# Binding a helical surface on a bacterial DNA repair methyltransferase

A protein surface that mixes hydrocarbon with charge poses a double problem: a partner must cover the oily groups without stranding the polar ones. The site studied here, on a bacterial methylated-DNA--[protein]-cysteine S-methyltransferase, is such a surface, with aromatic and aliphatic side chains set among arginines and glutamates. The binder is a 64-residue miniprotein of three helices.

Target sequence: MTPARKELAEYFEKAGQEFTCETVFTEGTEFEKKVWETLKEIPYGETRTYKWLAEKIGKPHAFRAVGNALSKNPIPIIFPCHRIIETDGSIGGYSPGVNIKRRLLAIEYYTKKN

Starting binder: MSGEEFLRNMGKILLELVKKGKITSKEEMYETMFRMLNAYERFEKTGNEEELIKALLKEVEKIQ

Structure prediction before any mutation:
Amino acid sequence: MTPARKELAEYFEKAGQEFTCETVFTEGTEFEKKVWETLKEIPYGETRTYKWLAEKIGKPHAFRAVGNALSKNPIPIIFPCHRIIETDGSIGGYSPGVNIKRRLLAIEYYTKKN
Amino acid sequence: MSGEEFLRNMGKILLELVKKGKITSKEEMYETMFRMLNAYERFEKTGNEEELIKALLKEVEKIQ
Repeated sequence: MTPARKELAEYFEKAGQEFTCETVFTEGTEFEKKVWETLKEIPYGETRTYKWLAEKIGKPHAFRAVGNALSKNPIPIIFPCHRIIETDGSIGGYSPGVNIKRRLLAIEYYTKKN
Repeated sequence: MSGEEFLRNMGKILLELVKKGKITSKEEMYETMFRMLNAYERFEKTGNEEELIKALLKEVEKIQ
């Protein structure tokens, strides 16, 4: 382990217990929070659809509301909204920009581990 | 550094920057994400992990 890699690991070891839902959620409706928390169920390297998400939260017809909640995601990556795509397999939208979404998905696709 | 480890580190950095008030707009968030993703792309091309980690630490220094 290089000195730089060790420094990075030590920093996150000190901070690493702060990623609970309580430490991340500062604002948001109960619906929005449910959407963001449900995103964490999607494993690295996998995708799900807007339809799956709406059904998972018990509101199977709330597609526009789900999309709006995803656009308000307070912490990308931690809440992996990039893993939600259209039912037809097309990428869909992404608040940071579709190019970032494509890069994130590419990283996960090519580095997926079981 | 694997892609999964990189994304985990990026997520942690973004979270800390937001919590400390160092990212206060979507534009700052996207720019920060771009910088780290660009560093990862360079690492994929060169194999220079130390350069990647130093780029991540540069973002971490803003938390201080």

All structures and binding effects come from computer modelling, and none is measured. Each mutant is made from, and compared with, the best design so far, called the reference. Replacements are always in the binder.

## 1. Position 60

Val60, which rests against target Tyr11 from helix 3, changes to Phe. Predicted affinity is essentially unchanged, and the starting design remains the reference. The ring reaches target Leu8 and Phe12 as well as Tyr11, so wider contact is not necessarily an improvement.

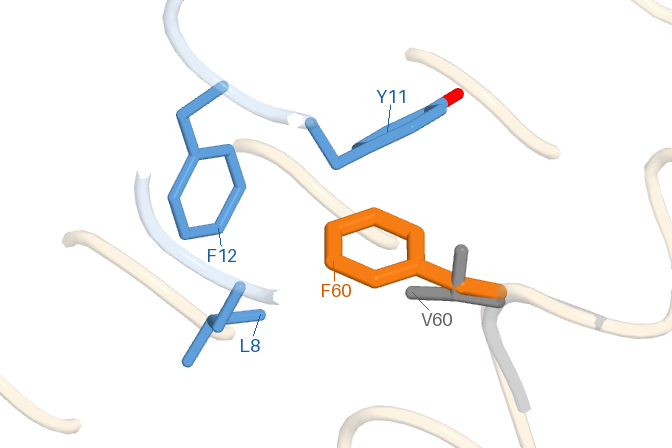
Val60 to Phe beside target Leu8, Tyr11 and Phe12, with the old side chain gray, the new one orange and the target's residues blue. Here and below, any dashes link polar atoms that lie close in one sampled model; some don't hold up in repeat predictions, and the text doesn't count them.

## 2. Positions 4, 10, 41 and 57

The replacements are Glu4 to Leu, Met10 to Phe, Glu41 to Ile and Leu57 to Ala. In the reference, Glu4 touches target Tyr44, Met10 touches target Ile77, Glu41 pairs with target Arg103, and Leu57 covers target Ala4, Glu7 and Leu8.

Predicted affinity decreases, and the mutant is set aside. Phe10 adds contact with target Leu104, but Ala57 reaches only Ala4 and Ile41 cannot form a salt bridge. Thinner packing along helix 3 may contribute, although no replacement is isolated.

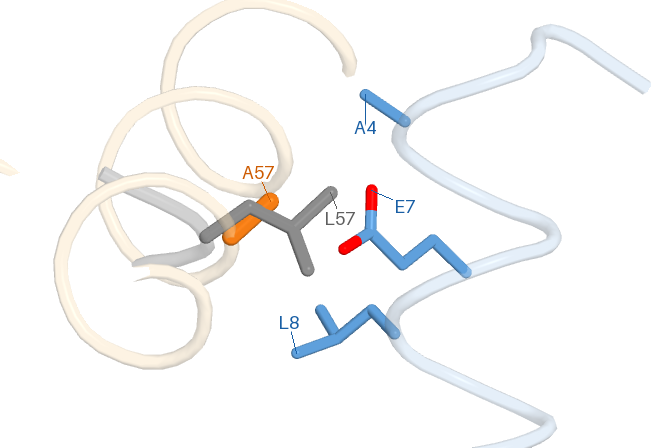
Leu57 to Ala, with target Ala4, Glu7 and Leu8.

## 3. Positions 9, 30, 37 and 49

This mutant combines Asn9 to Tyr, Tyr30 to Phe, Leu37 to Arg and Glu49 to Ala. On the target, Asn9 touches Phe12, Tyr30 hydrogen-bonds to Ser95, Leu37 lies on Ile100 and Leu104, and Glu49 pairs with Arg5.

The predicted effect is strongly negative, and no reliable binding mode emerges. One suspect is Arg37, which would bring a positive charge onto a hydrophobic patch next to target Arg103.

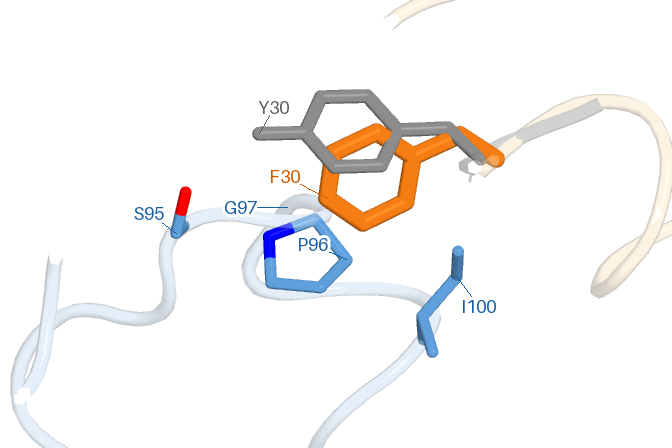
Tyr30 to Phe, overlaid on the earlier design's pose, with target Ser95, Pro96, Gly97 and Ile100.

## 4. Position 11

Gly11 changes to Tyr. The glycine, in helix 1, only grazes target Ile75, Ile77 and Ile78.

Predicted affinity decreases sharply, and the binder can no longer be placed with confidence. This replacement alone is responsible. The likely explanation is steric: glycine lets the helix approach the isoleucines closely, leaving no room for a ring.

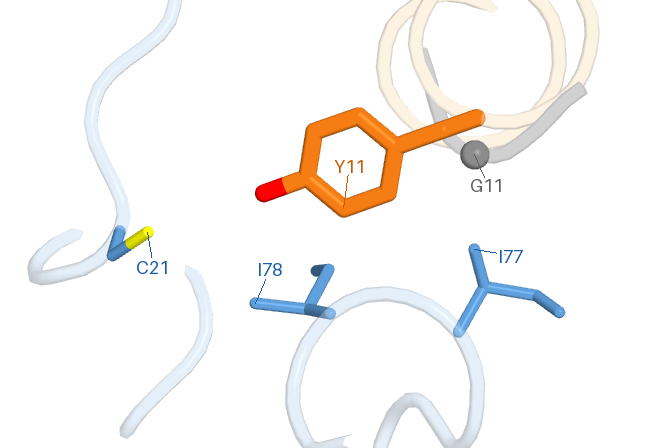
Gly11 to Tyr, with target Cys21, Ile77 and Ile78.

## 5. Positions 34 and 41

In helix 2, Phe34 changes to Trp and Glu41 to Tyr. The phenylalanine leans on target Ile100, and the glutamate forms a salt bridge with target Arg103.

The predicted effect is neutral, so the reference stands. Trp34 spreads over target Asn99, Ile100 and Arg103, while Tyr41 hardly meets the arginine. Either the salt bridge is worth little or the larger ring compensates for its loss.

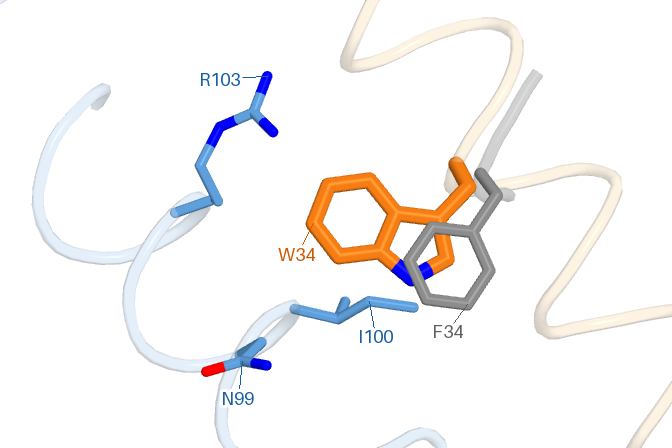
Phe34 to Trp, with target Asn99, Ile100 and Arg103.

## 6. Positions 4, 29, 40 and 56

Here the replacements are Glu4 to Met, Met29 to Asp, Tyr40 to Gln and Leu56 to Phe. The original residues contact target Tyr44, Pro76, Ile107 and Leu8, respectively.

A large decrease in predicted affinity follows, with no trustworthy model of the complex. Asp29 and Gln40 both put polar groups where nonpolar target residues had been covered, a plausible but unproven cause.

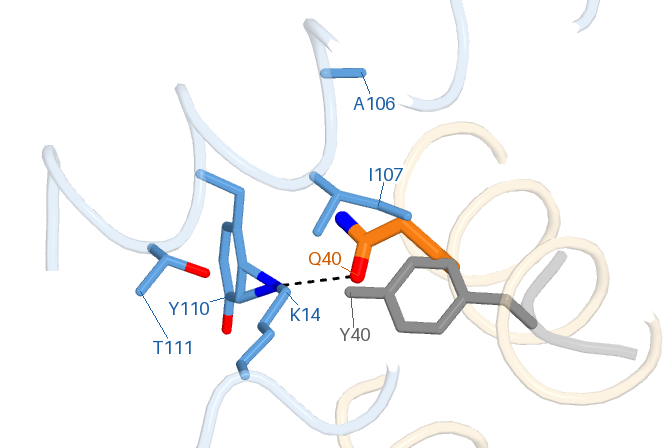
Tyr40 to Gln, with target Lys14, Ala106, Ile107, Tyr110 and Thr111.

## 7. Positions 4, 6, 7 and 19

Helix 1 receives Glu4 to Tyr, Phe6 to Tyr, Leu7 to Lys and Lys19 to Arg. On the target, Glu4 meets Tyr44, Phe6 meets Ile107, Leu7 sits among Tyr44, Ile107 and Glu108, and Lys19 pairs with Glu18.

The predicted effect is again strongly negative. The binder's position becomes uncertain, so contacts offer no explanation. Three of the replacements cluster around target Tyr44 and Ile107, which may not accommodate them together.

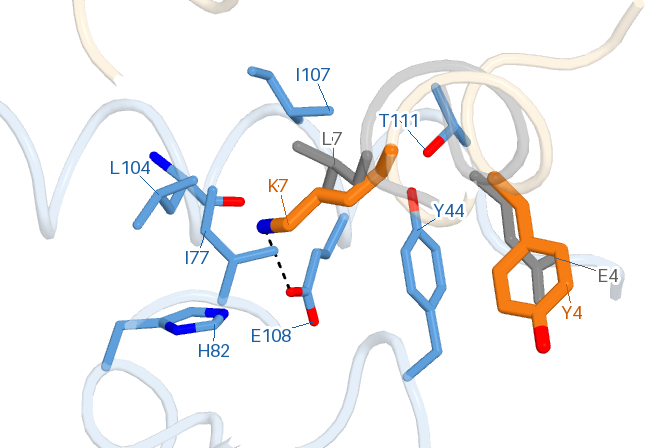
Leu7 to Lys and Glu4 to Tyr, with target Tyr44, Ile77, His82, Leu104, Ile107, Glu108 and Thr111.

## 8. Position 26

Lys26, a helix 2 residue that just brushes target Ser71 and Ser95, changes to Phe. Predicted affinity holds level, and the replacement is not kept. The ring settles against target Lys72 while binder Leu57 loses touch with target Ala4. A contact at the rim of the site apparently adds little.

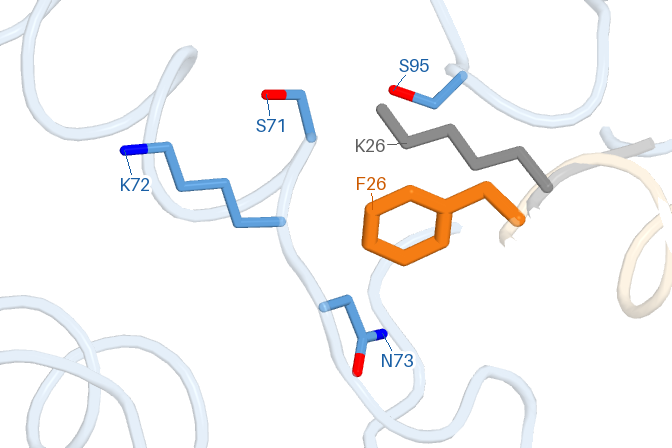
Lys26 to Phe, with target Ser71, Lys72, Asn73 and Ser95.

## 9. Positions 2, 9, 12 and 53

The mutant carries Ser2 to Asn, Asn9 to Lys, Lys12 to Met and Ile53 to Ala. Ser2 has no stable partner. On the target, Asn9 touches Phe12, Lys12 lies across Phe12 and Phe19, and Ile53 contacts Ala4, Arg5 and Leu8.

Predicted affinity increases, and all four replacements enter the new reference. Asn2 reaches target Thr111, while Lys9 and Met12 keep their predecessors' partners. Ala53 gives up target Leu8, and binder Glu50 gains a hydrogen bond to the backbone of target Ala4. Uncharged methionine may suit the two phenylalanines better, and alanine may let helix 3 settle closer, but the credit cannot be divided.

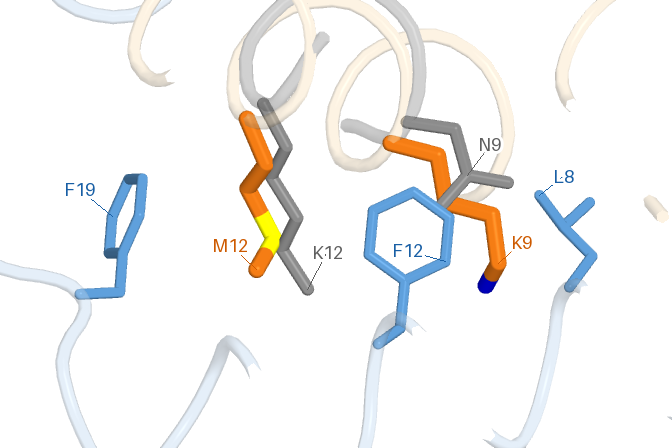
Lys12 to Met and Asn9 to Lys, with target Leu8, Phe12 and Phe19.

## 10. Positions 7, 9, 19 and 49

The replacements are Leu7 to Thr, Lys9 to Leu, Lys19 to Asp and Glu49 to Tyr. On the target, Leu7 contacts Tyr44, Ile107 and Glu108, Lys9 contacts Phe12, Lys19 now only skims Glu18 and Thr20, and Glu49 rests on Arg5.

No appreciable change in predicted affinity results, and none is retained. Thr7 hydrogen-bonds to target Tyr44 but loses its other partners, and Leu9 adds target Leu8. With binder Ile13, Met33 and Leu37 each shedding a contact, gains and losses may cancel.

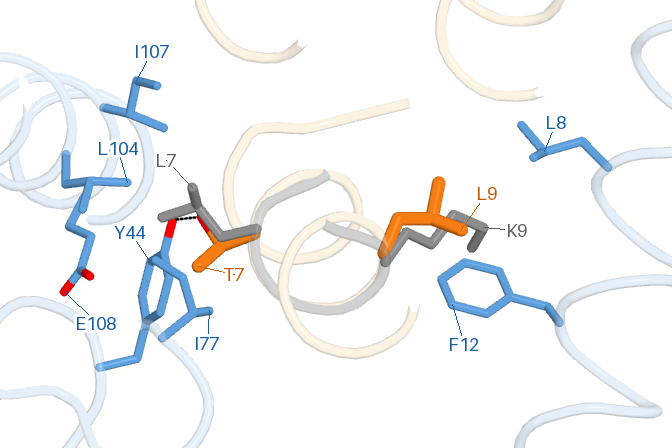
Leu7 to Thr and Lys9 to Leu, with target Leu8, Phe12, Tyr44, Ile77, Leu104, Ile107 and Glu108.

## 11. Position 7

Leu7, lodged among target Tyr44, Ile107 and Glu108, changes to Glu. The predicted effect is positive, and this mutant becomes the reference.

Glu7 hydrogen-bonds to target Tyr44 and lies against Tyr44, Leu104 and Glu108, a net gain despite the like charge of Glu108. It probably helps by combining a hydrogen bond with enough length to preserve packing. Threonine, tested with other replacements, supplied the bond without that reach.

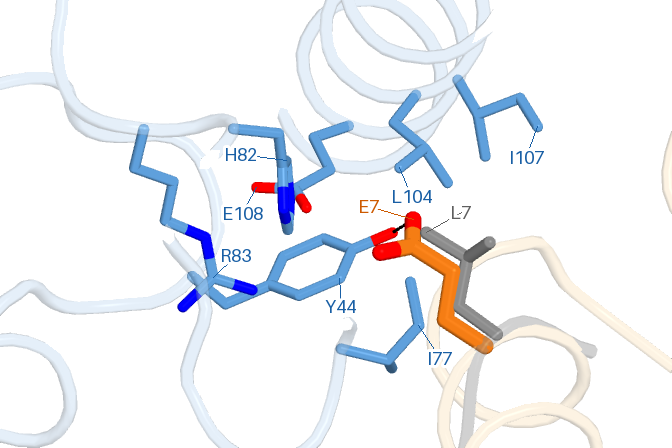
Leu7 to Glu, with target Tyr44, Ile77, His82, Arg83, Leu104, Ile107 and Glu108.

## 12. Positions 4, 14, 41 and 60

This mutant has Glu4 to Asp, Leu14 to Ile, Glu41 to Met and Val60 to Leu. On the target, Glu4 touches Tyr44 and bonds to it through the backbone, Leu14 lightly contacts Ile75, Pro76 and Ile77, Glu41 pairs with Arg103, and Val60 meets Tyr11.

Predicted affinity decreases greatly, and the reference stays. Asp4 and Leu60 keep their partners, but the salt bridge at position 41 disappears. Binder Gly3 loses its hydrogen bond to target Thr111, and binder Glu7 trades its bond to target Tyr44 for a salt bridge with target Arg83. These shifts suggest that the start of helix 1 is less well seated.

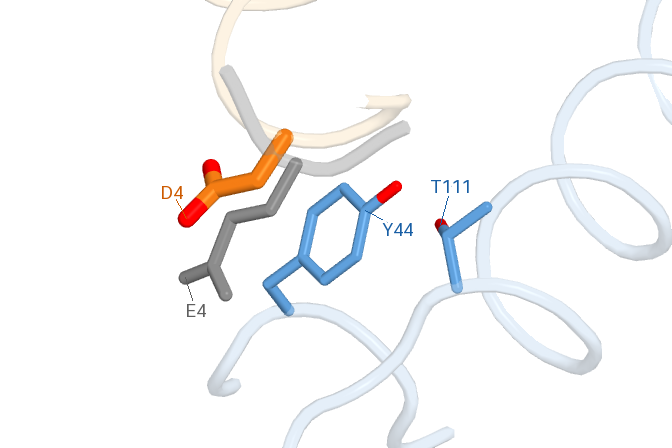
Glu4 to Asp, with target Tyr44 and Thr111.

## 13. Positions 34 and 40

Phe34 changes to His and Tyr40 to Phe. The former now touches target Pro96, Asn99 and Ile100, and the latter covers target Ile107.

The predicted effect is negligible, and neither is adopted. His34 exchanges the proline contact for a hydrogen bond to target Arg103. Phe40 still covers Ile107, suggesting that the tyrosine hydroxyl is dispensable.

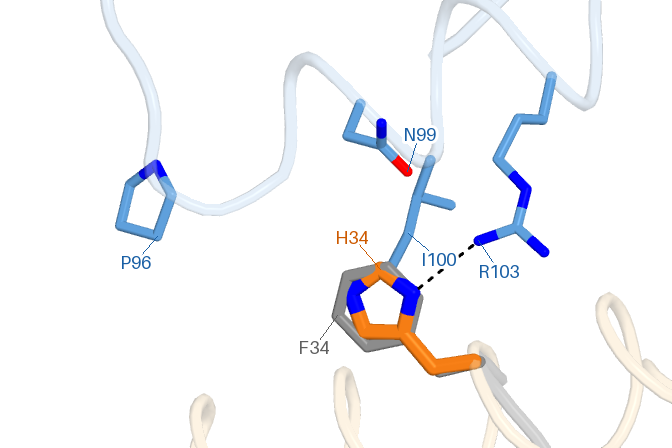
Phe34 to His, with target Pro96, Asn99, Ile100 and Arg103.

## 14. Positions 4, 34, 41 and 63

The replacements are Glu4 to Asp, Phe34 to Tyr, Glu41 to Pro and Ile63 to Phe. On the target, Glu4 contacts Tyr44, Phe34 contacts Pro96, Asn99 and Ile100, Glu41 pairs with Arg103, and Ile63 grazes Tyr11.

The decrease in predicted affinity is large, and the mutant is dropped. Asp4 holds its contacts, but binder residues 30, 33 and 34 largely withdraw from target Ile100. Proline, which lacks a backbone NH, may distort helix 2. Asp4 is also suspect, since both mutants containing it fare poorly.

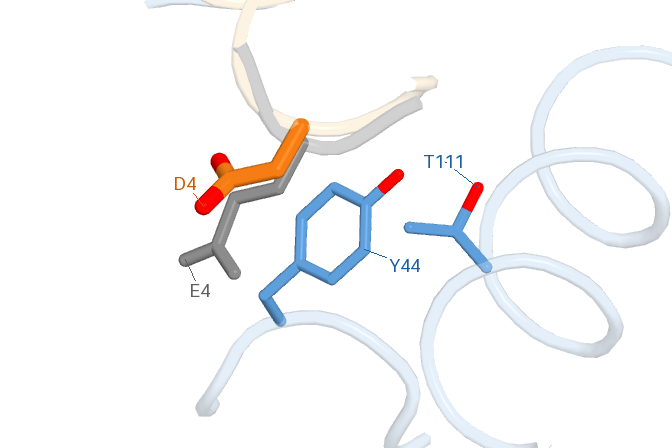
Glu4 to Asp, shown against target Tyr44 and Thr111.

## 15. Positions 34, 38, 49 and 57

This mutant combines Phe34 to Glu, Asn38 to Val, Glu49 to Leu and Leu57 to Trp. On the target, Phe34 touches Pro96, Asn99 and Ile100, Asn38 hydrogen-bonds to Arg103, Glu49 touches Arg5, and Leu57 covers Ala4, Glu7 and Leu8.

Predicted affinity stays about the same, as does the reference. Glu34 forms a salt bridge with target Arg103 as Val38 gives up the hydrogen bond. Trp57 bonds to target Glu7, while binder Glu50 swaps its bonds to the target backbone for a salt bridge with target Arg5. These look like even trades.

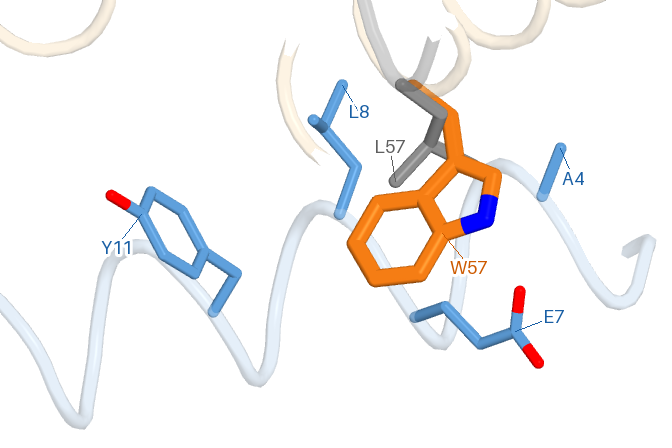
Leu57 to Trp, with target Ala4, Glu7, Leu8 and Tyr11.

## 16. Positions 30 and 34

Tyr30 changes to Ser and Phe34 to Glu. In the reference, Tyr30 lies on target Gly97 and Ile100, and Phe34 on target Pro96, Asn99 and Ile100.

Predicted affinity increases, and both replacements are kept. Ser30 hydrogen-bonds to the backbone of target Pro96, and binder Met29 and Met33 gain contact with that proline. Glu34 touches target Ile100 and forms no salt bridge here. Removing two rings may let helix 2 fit the proline loop more closely, although neither replacement is tested alone.

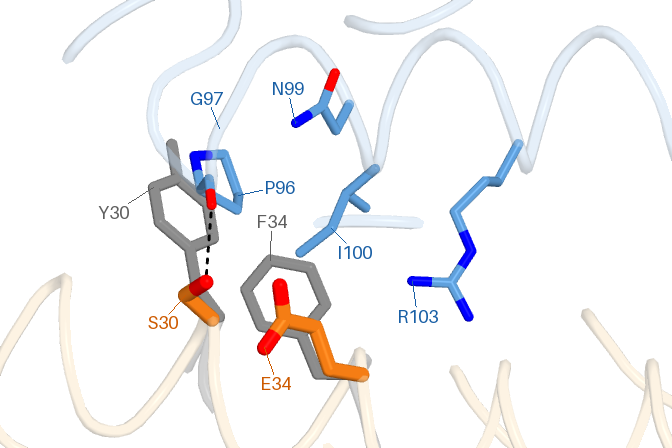
Phe34 to Glu and Tyr30 to Ser, with target Pro96, Gly97, Asn99, Ile100 and Arg103.

## What the target asks of a binder

Mutant 16 is the best design overall, with a confidently modelled interface and a large increase in predicted affinity over the start. It carries Asn2, Glu7, Lys9, Met12, Ser30, Glu34 and Ala53.

Final binder: MNGEEFERKMGMILLELVKKGKITSKEEMSETMERMLNAYERFEKTGNEEELAKALLKEVEKIQ

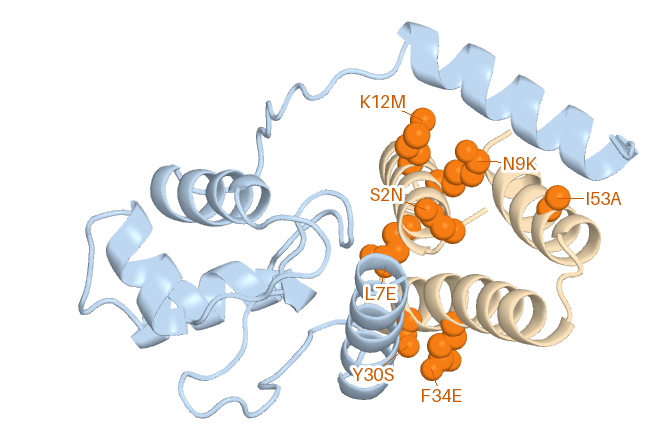
The final complex, with the target pale blue, the binder pale orange and side chains that differ from the start as orange spheres.

The predictions favor a nonpolar face with a few well-placed hydrogen bonds. In helix 1, the clearest preferences are glutamate at position 7, bonding to target Tyr44, and glycine at position 11 beside the target's isoleucines. Met10 covers target Ile77, and Met12, Ile13 and Leu15 cover target Phe12 and Phe19. Glu4 is prudent to keep, since every mutant replacing it loses predicted affinity, though always alongside other replacements.

In helix 2, the favored arrangement places Ser30 against target Pro96, with Met29, Met33, Leu37 and a ring at position 40 covering target Pro76, Ile100 and Ile107. Asn38 and Glu41 engage target Arg103, but each can be lost in some combinations, and position 34 accepts varied chemistry. In helix 3, small Ala53 sits by target Ala4, while Leu56, Leu57 and Val60 cover target Leu8 and Tyr11.

The predictions argue against bulk at position 11 and, less directly, against charge at positions 29 and 37 or proline in helix 2. Adding a ring at position 26 or 60 brings new contacts but no predicted gain.